The target was a winged helix-turn-helix transcriptional regulator from Larkinella insperata.

Target sequence: MMPELEETGKENIPIELTIKKAVEVICGKWRLVIVHLLRDKTLRYGEIKRLMPGISEKVLVHELKQLVELGMVEKQSYGEVPPRVEYRLNEKGRTVLPVIDLLGQVGKVFI

Starting minibinder: SISPAQRRQARALLRPAIDLIAAIFGLSPRQGRRILRILMRELRDFLRDNGADTDDFDEFFEEFFGDEDQ

Predicted starting complex, target first:
Amino acid sequence: MMPELEETGKENIPIELTIKKAVEVICGKWRLVIVHLLRDKTLRYGEIKRLMPGISEKVLVHELKQLVELGMVEKQSYGEVPPRVEYRLNEKGRTVLPVIDLLGQVGKVFI
Amino acid sequence: SISPAQRRQARALLRPAIDLIAAIFGLSPRQGRRILRILMRELRDFLRDNGADTDDFDEFFEEFFGDEDQ
Repeated sequence: MMPELEETGKENIPIELTIKKAVEVICGKWRLVIVHLLRDKTLRYGEIKRLMPGISEKVLVHELKQLVELGMVEKQSYGEVPPRVEYRLNEKGRTVLPVIDLLGQVGKVFI
Repeated sequence: SISPAQRRQARALLRPAIDLIAAIFGLSPRQGRRILRILMRELRDFLRDNGADTDDFDEFFEEFFGDEDQ
């Protein structure tokens, strides 16, 4: 009895998300920062980049793509010229915020 | 070194974090604990990078996570 094969679209395709994959999405300096920045805001790519001066463009594009693929962040393209792309947390992404808050509280115990 | 009160406080925060992580990702509590272990290492690195002495953190980490099969 393996619910993990839940017949998703990879129905006959294994879930690509392993424990390591899921953790890599929410772990690490960049991903938690991105989730934190989107906490109560919809932001354009350029705005996120400016708020994260230590990240390269290649890394930021990769991080955002991963968060979108994992269903944590929504990407909205308006189809304009020039194109306007915005990012926001979706409902699933917002469920991670209490974990971020708990980790912050744990950190305070040890400062 | 970490006081007994700080130790209790950290444990009280981490136990619900395990269940929450497991619920978010549709995982067992044991899998959620493994994810939390990784997140705690990232937190340790963050604390160290910002100038904190991590000796108390490391002591707590081994106590809390050292009970699993390694």

Every structure and effect on binding described here was computed, not measured.

The first candidate carried Phe46Leu in the binder's second helix, and the predicted interaction was undisturbed. Phenylalanine had no steady partner, while leucine reached the target's Lys29 without apparent benefit. The starting design remained the current lead.

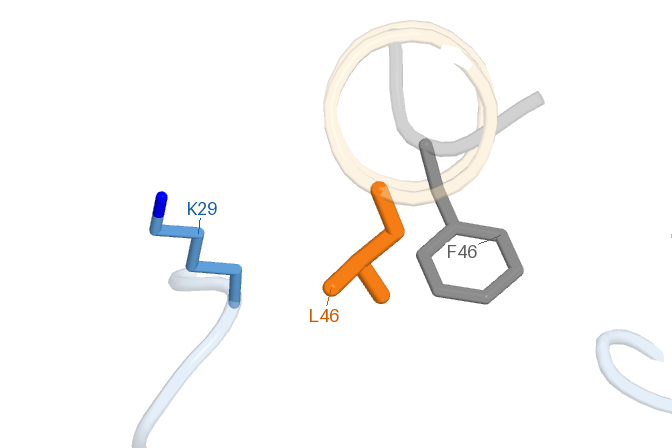
Phe46Leu near target Lys29, with the old side chain gray, the new one orange and the target's residues blue. Throughout, dashed lines are the polar contacts of just the one model drawn; some don't hold up in repeat predictions, and the text doesn't count them.

The Phe25Ile variant's engagement with the target likely faded. In the binder's first helix, phenylalanine had rested against target Ala22 and Ile26. Isoleucine kept only Ala22, suggesting that this patch needed the ring's reach.

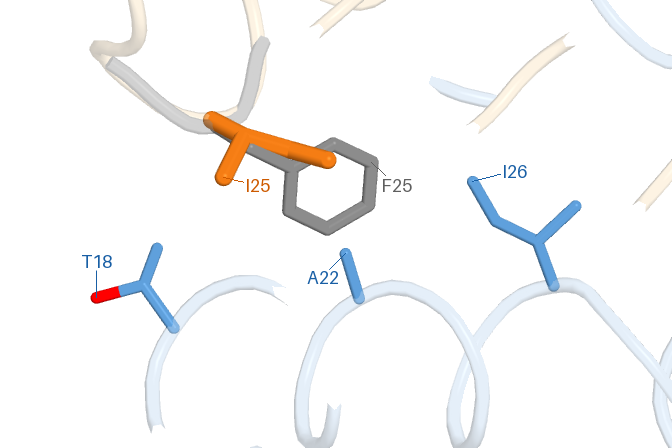
Phe25Ile with target Thr18, Ala22 and Ile26.

Introduced together into the first helix, Ile21Val and Ile24Asp severely compromised predicted affinity. Valine still met target Val99, while aspartate kept Thr95 but lost Val96. A charge against this largely nonpolar surface was plausibly costly, although neither mutation was tested alone.

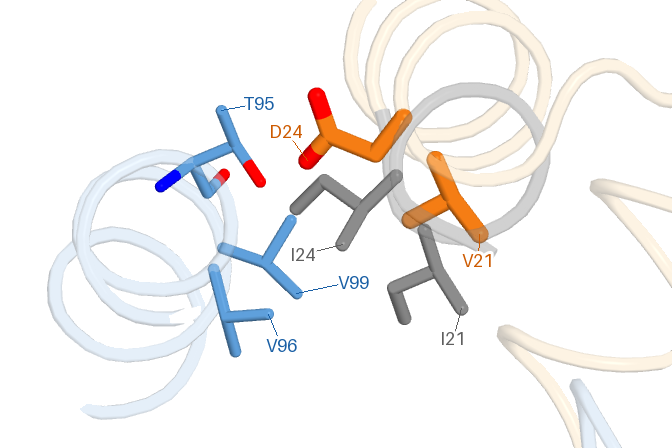
Ile21Val and Ile24Asp with target Thr95, Val96 and Val99.

The Ile21His form of the binder was predicted to grip far less tightly. Histidine retained target Val99, but binder Leu20, Leu39 and Met40 lost their respective contacts with target Val99, Leu103 and Val106. The polar ring may have unsettled the surrounding packing.

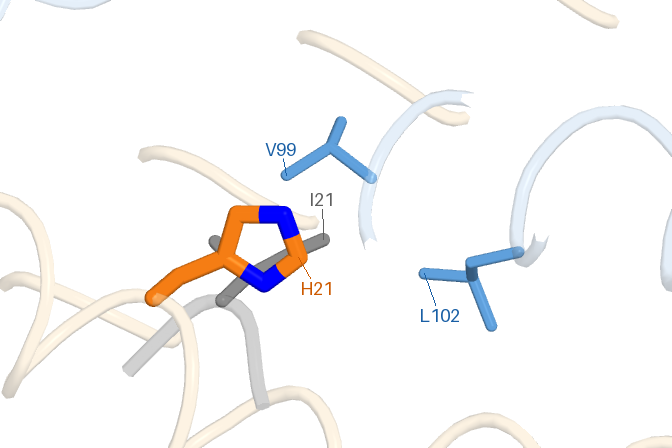
Ile21His with target Val99 and Leu102.

Due to Ala17Leu in the first helix, the modelled interaction was reinforced. Alanine had only grazed target Leu102, whereas leucine nestled against Val99, Leu102 and Leu103, apparently filling an underused hydrophobic space. This candidate became the current lead.

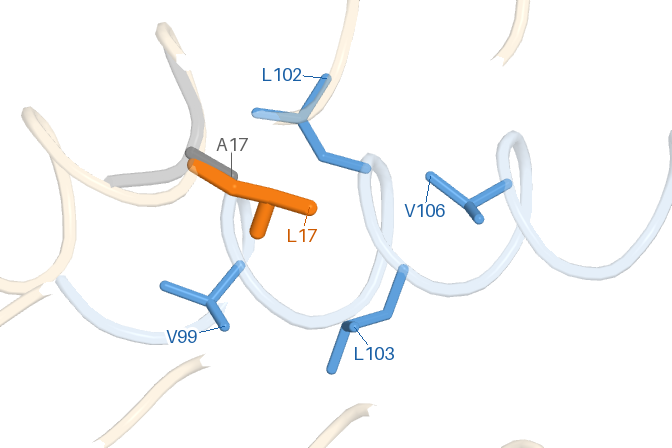
Ala17Leu with target Val99, Leu102, Leu103 and Val106, the old binder overlaid on the new pose.

The Ile21Tyr variant's engagement likely fell sharply. Tyrosine kept target Val99, added Ala22 and Ile26, and hydrogen-bonded to Ala22's backbone. However, binder Phe25 and Ile35 both lost target Ile26, so the bulky ring seemed to gain contacts at its neighbors' expense.

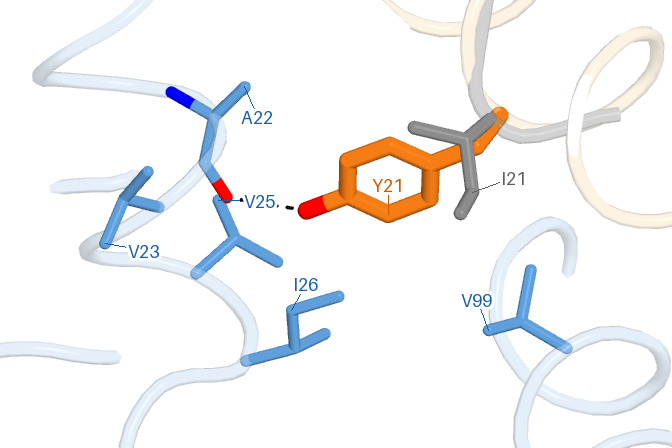
Ile21Tyr with target Ala22, Ile26 and Val99.

Placed in the binder, Phe25Asn lowered the expected affinity. Phenylalanine covered target Ala22, Val25 and Ile26 in the current lead, while the small, polar asparagine merely brushed Ala22. Lost hydrophobic coverage was again the probable cause.

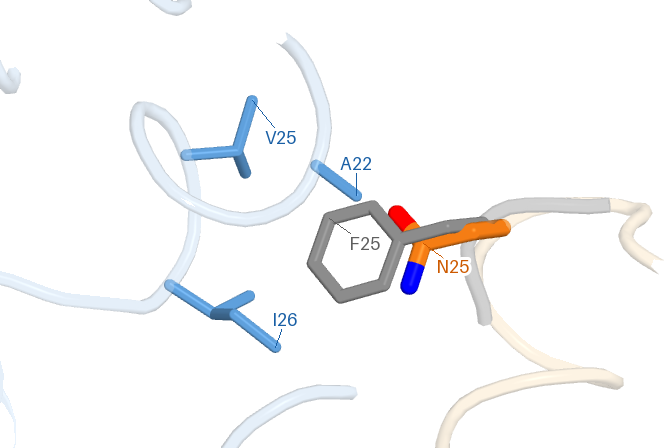
Phe25Asn with target Ala22, Val25 and Ile26.

The Leu20Tyr form, altered in the first helix, gripped about as tightly in the prediction. Tyrosine preserved contacts with target Pro98 and Val99 and added a hydrogen bond to Thr95's backbone. Such bonds often just replace bonds to water, which may explain the lack of benefit. The mutation was not kept.

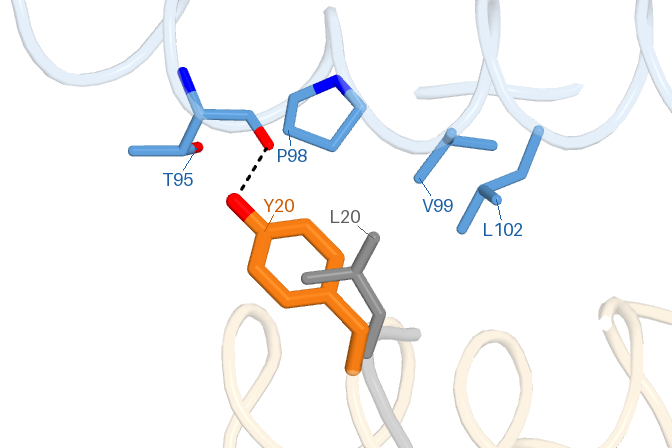
Leu20Tyr with target Thr95, Pro98 and Val99.

With Ile35Val in the second helix, the computed interaction strengthened. Although one carbon smaller, valine held on to target Ile19 and Ile26 and also met Ala22, perhaps because the helices could settle together more comfortably. It joined Ala17Leu in the current lead.

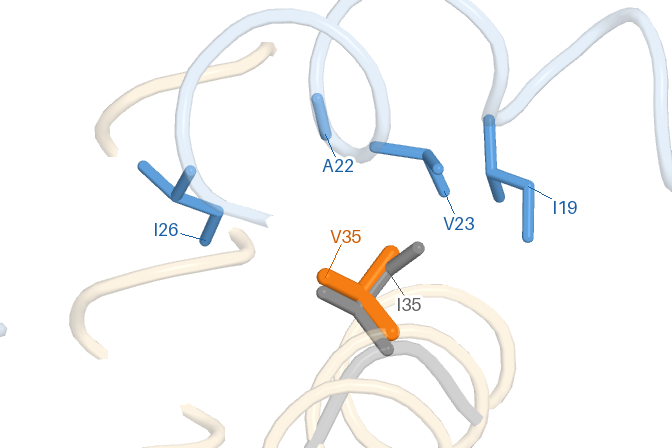
Ile35Val with target Ile19, Ala22 and Ile26.

When Phe46Leu was tried on this new lead, engagement likely weakened. Leucine again reached target Lys29, where phenylalanine had made no lasting contact. This time binder Glu42 lost a hydrogen bond to the backbone of target Gly28, and binder Val35 and Leu47 lost target Ile26 and Ile111, respectively. Those losses may be why a previously harmless mutation now carried a cost.

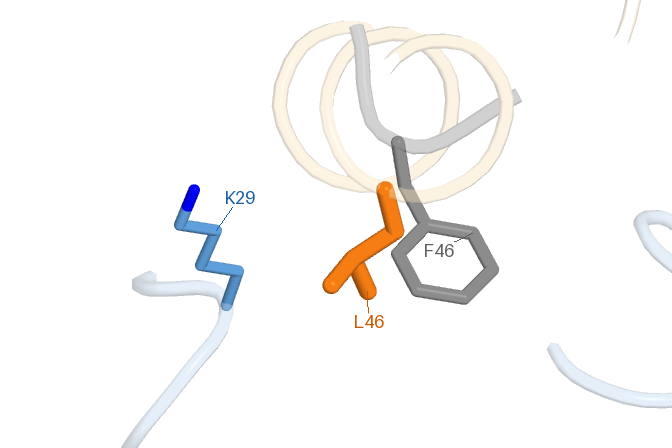
Phe46Leu beside target Lys29.

Introduced into the binder, Phe25Tyr greatly reduced predicted affinity. The ring still lay against target Ala22 and Ile26 but lost Val25, and several second-helix contacts disappeared too. Tyrosine adds only a hydroxyl, so this nonpolar site apparently had trouble accommodating a polar tip.

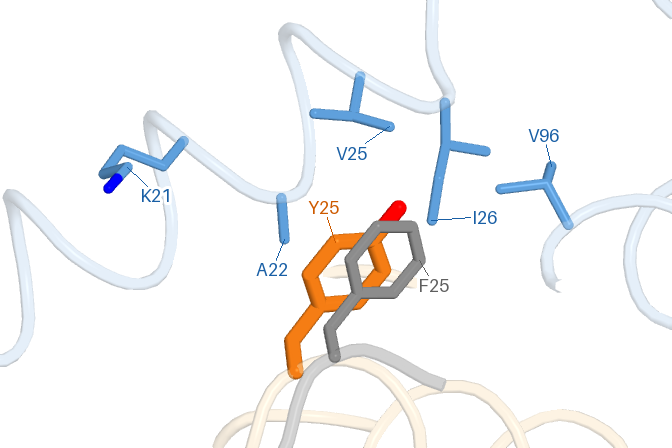
Phe25Tyr with target Lys21, Ala22, Val25, Ile26 and Val96.

The Ala52His form, changed in a binder loop, was expected to hold on about as firmly. Alanine had skimmed target Phe110, while histidine leaned on Ile111. This contact at the target's very end seemed to matter little, and the current lead stood.

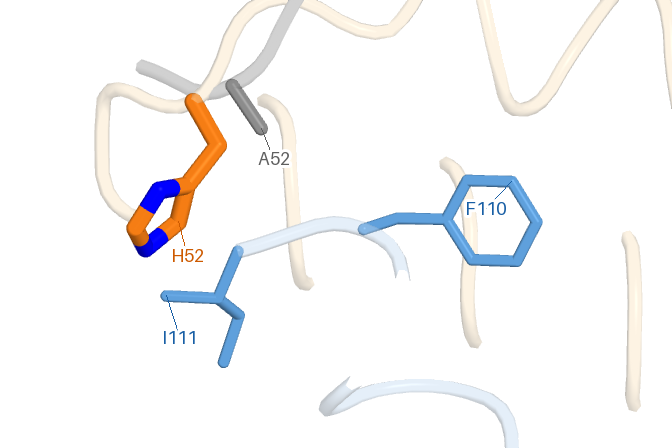
Ala52His with target Phe110 and Ile111.

Due to Pro16Gln in the first helix and Glu42Asp in the second, the predicted interaction was reinforced. Glutamine, like proline, hardly reached target Leu102. The shorter aspartate gave up target Cys27 but kept the hydrogen bond to Gly28's backbone. Removing proline may have relaxed the helix, or aspartate may have suited the target's loop better, but their contributions could not be separated. Both entered the current lead.

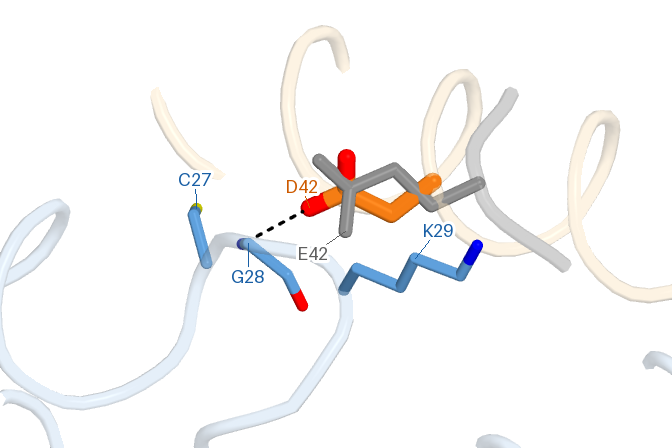
Glu42Asp with target Cys27, Gly28 and Lys29.

The Leu20Lys variant's engagement likely remained steady. Lysine stayed against target Pro98 but let go of Val99. Since tyrosine had also been tolerated, this position probably lay at the rim, where polar tips could reach water. The current lead kept leucine.

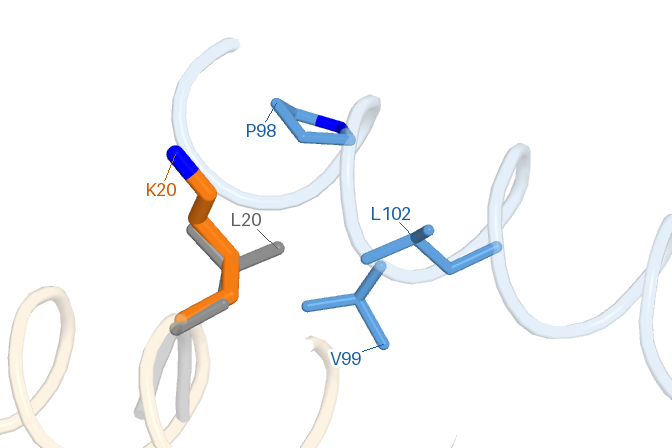
Leu20Lys with target Pro98, Val99 and Leu102.

Built into the binder, Leu17Phe left the modelled affinity badly compromised. Phenylalanine touched target Val106 as well as leucine's partners Val99, Leu102 and Leu103, but binder Leu39 lost target Ile26 and Leu103. The space that alanine had underfilled seemed too small for a ring.

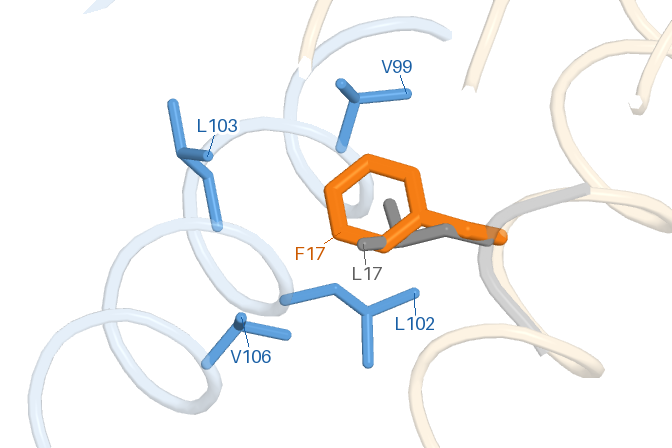
Leu17Phe with target Val99, Leu102, Leu103 and Val106.

The Gln9Glu form was predicted to grip about as tightly as the current lead. Either side chain at this first-helix position only grazed target Val109, so the new charge probably had little to act on. It was not carried forward.

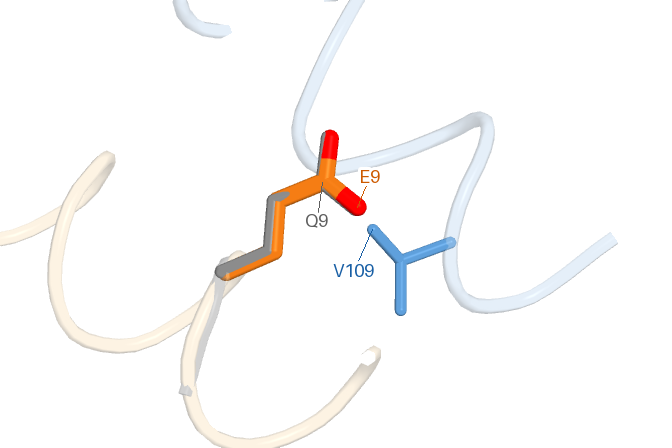
Gln9Glu near target Val109.

With Leu14Tyr in the first helix and Gln31Val in the second, the computed interaction was undermined. Tyrosine kept leucine's contact with target Val106, while valine met Ile15 in place of Ile19. Binder Val35 also lost target Ile26, and binder Met40 lost target Val106. Either mutation could have been responsible.

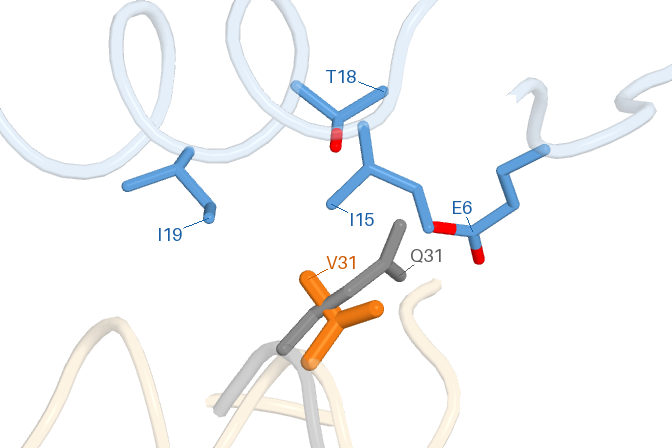
Gln31Val with target Ile15, Thr18 and Ile19.

The best design overall combined Pro16Gln, Ala17Leu, Ile35Val and Glu42Asp. It was predicted to bind far better than the starting design, with a confidently modelled interface.

Final sequence: SISPAQRRQARALLRQLIDLIAAIFGLSPRQGRRVLRILMRDLRDFLRDNGADTDDFDEFFEEFFGDEDQ

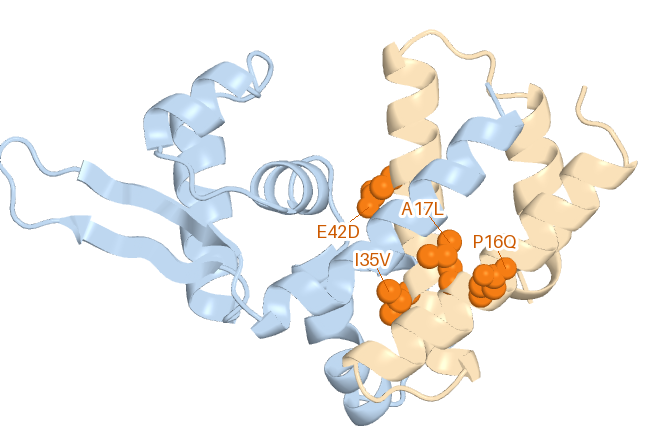
The final complex, with the target pale blue, the binder pale orange and side chains that differ from the start as orange spheres.

The predictions favored a binder that covered the target's hydrophobic helices with closely sized nonpolar side chains. Binder position 17 did best with leucine against target Val99, Leu102 and Leu103, position 25 with phenylalanine against Ala22, Val25 and Ile26, and position 35 with valine against Ile19, Ala22 and Ile26. Isoleucine remained the preference at 21 and 24, while Gln16 and Asp42 were favored as a pair. Binder Leu39 and Leu43 against target Leu103, and binder Phe57 and Phe60 against target Phe110, extended the interface but were never varied.

Binder positions 9, 20 and 52 tolerated the changes tried. The predictions argued against rings at 17 or 21, smaller or more polar residues at 25, leucine at 46 alongside Leu17 and Val35, and possibly a charge at 24. Above all, they favored side chains that filled the available space without displacing their neighbors.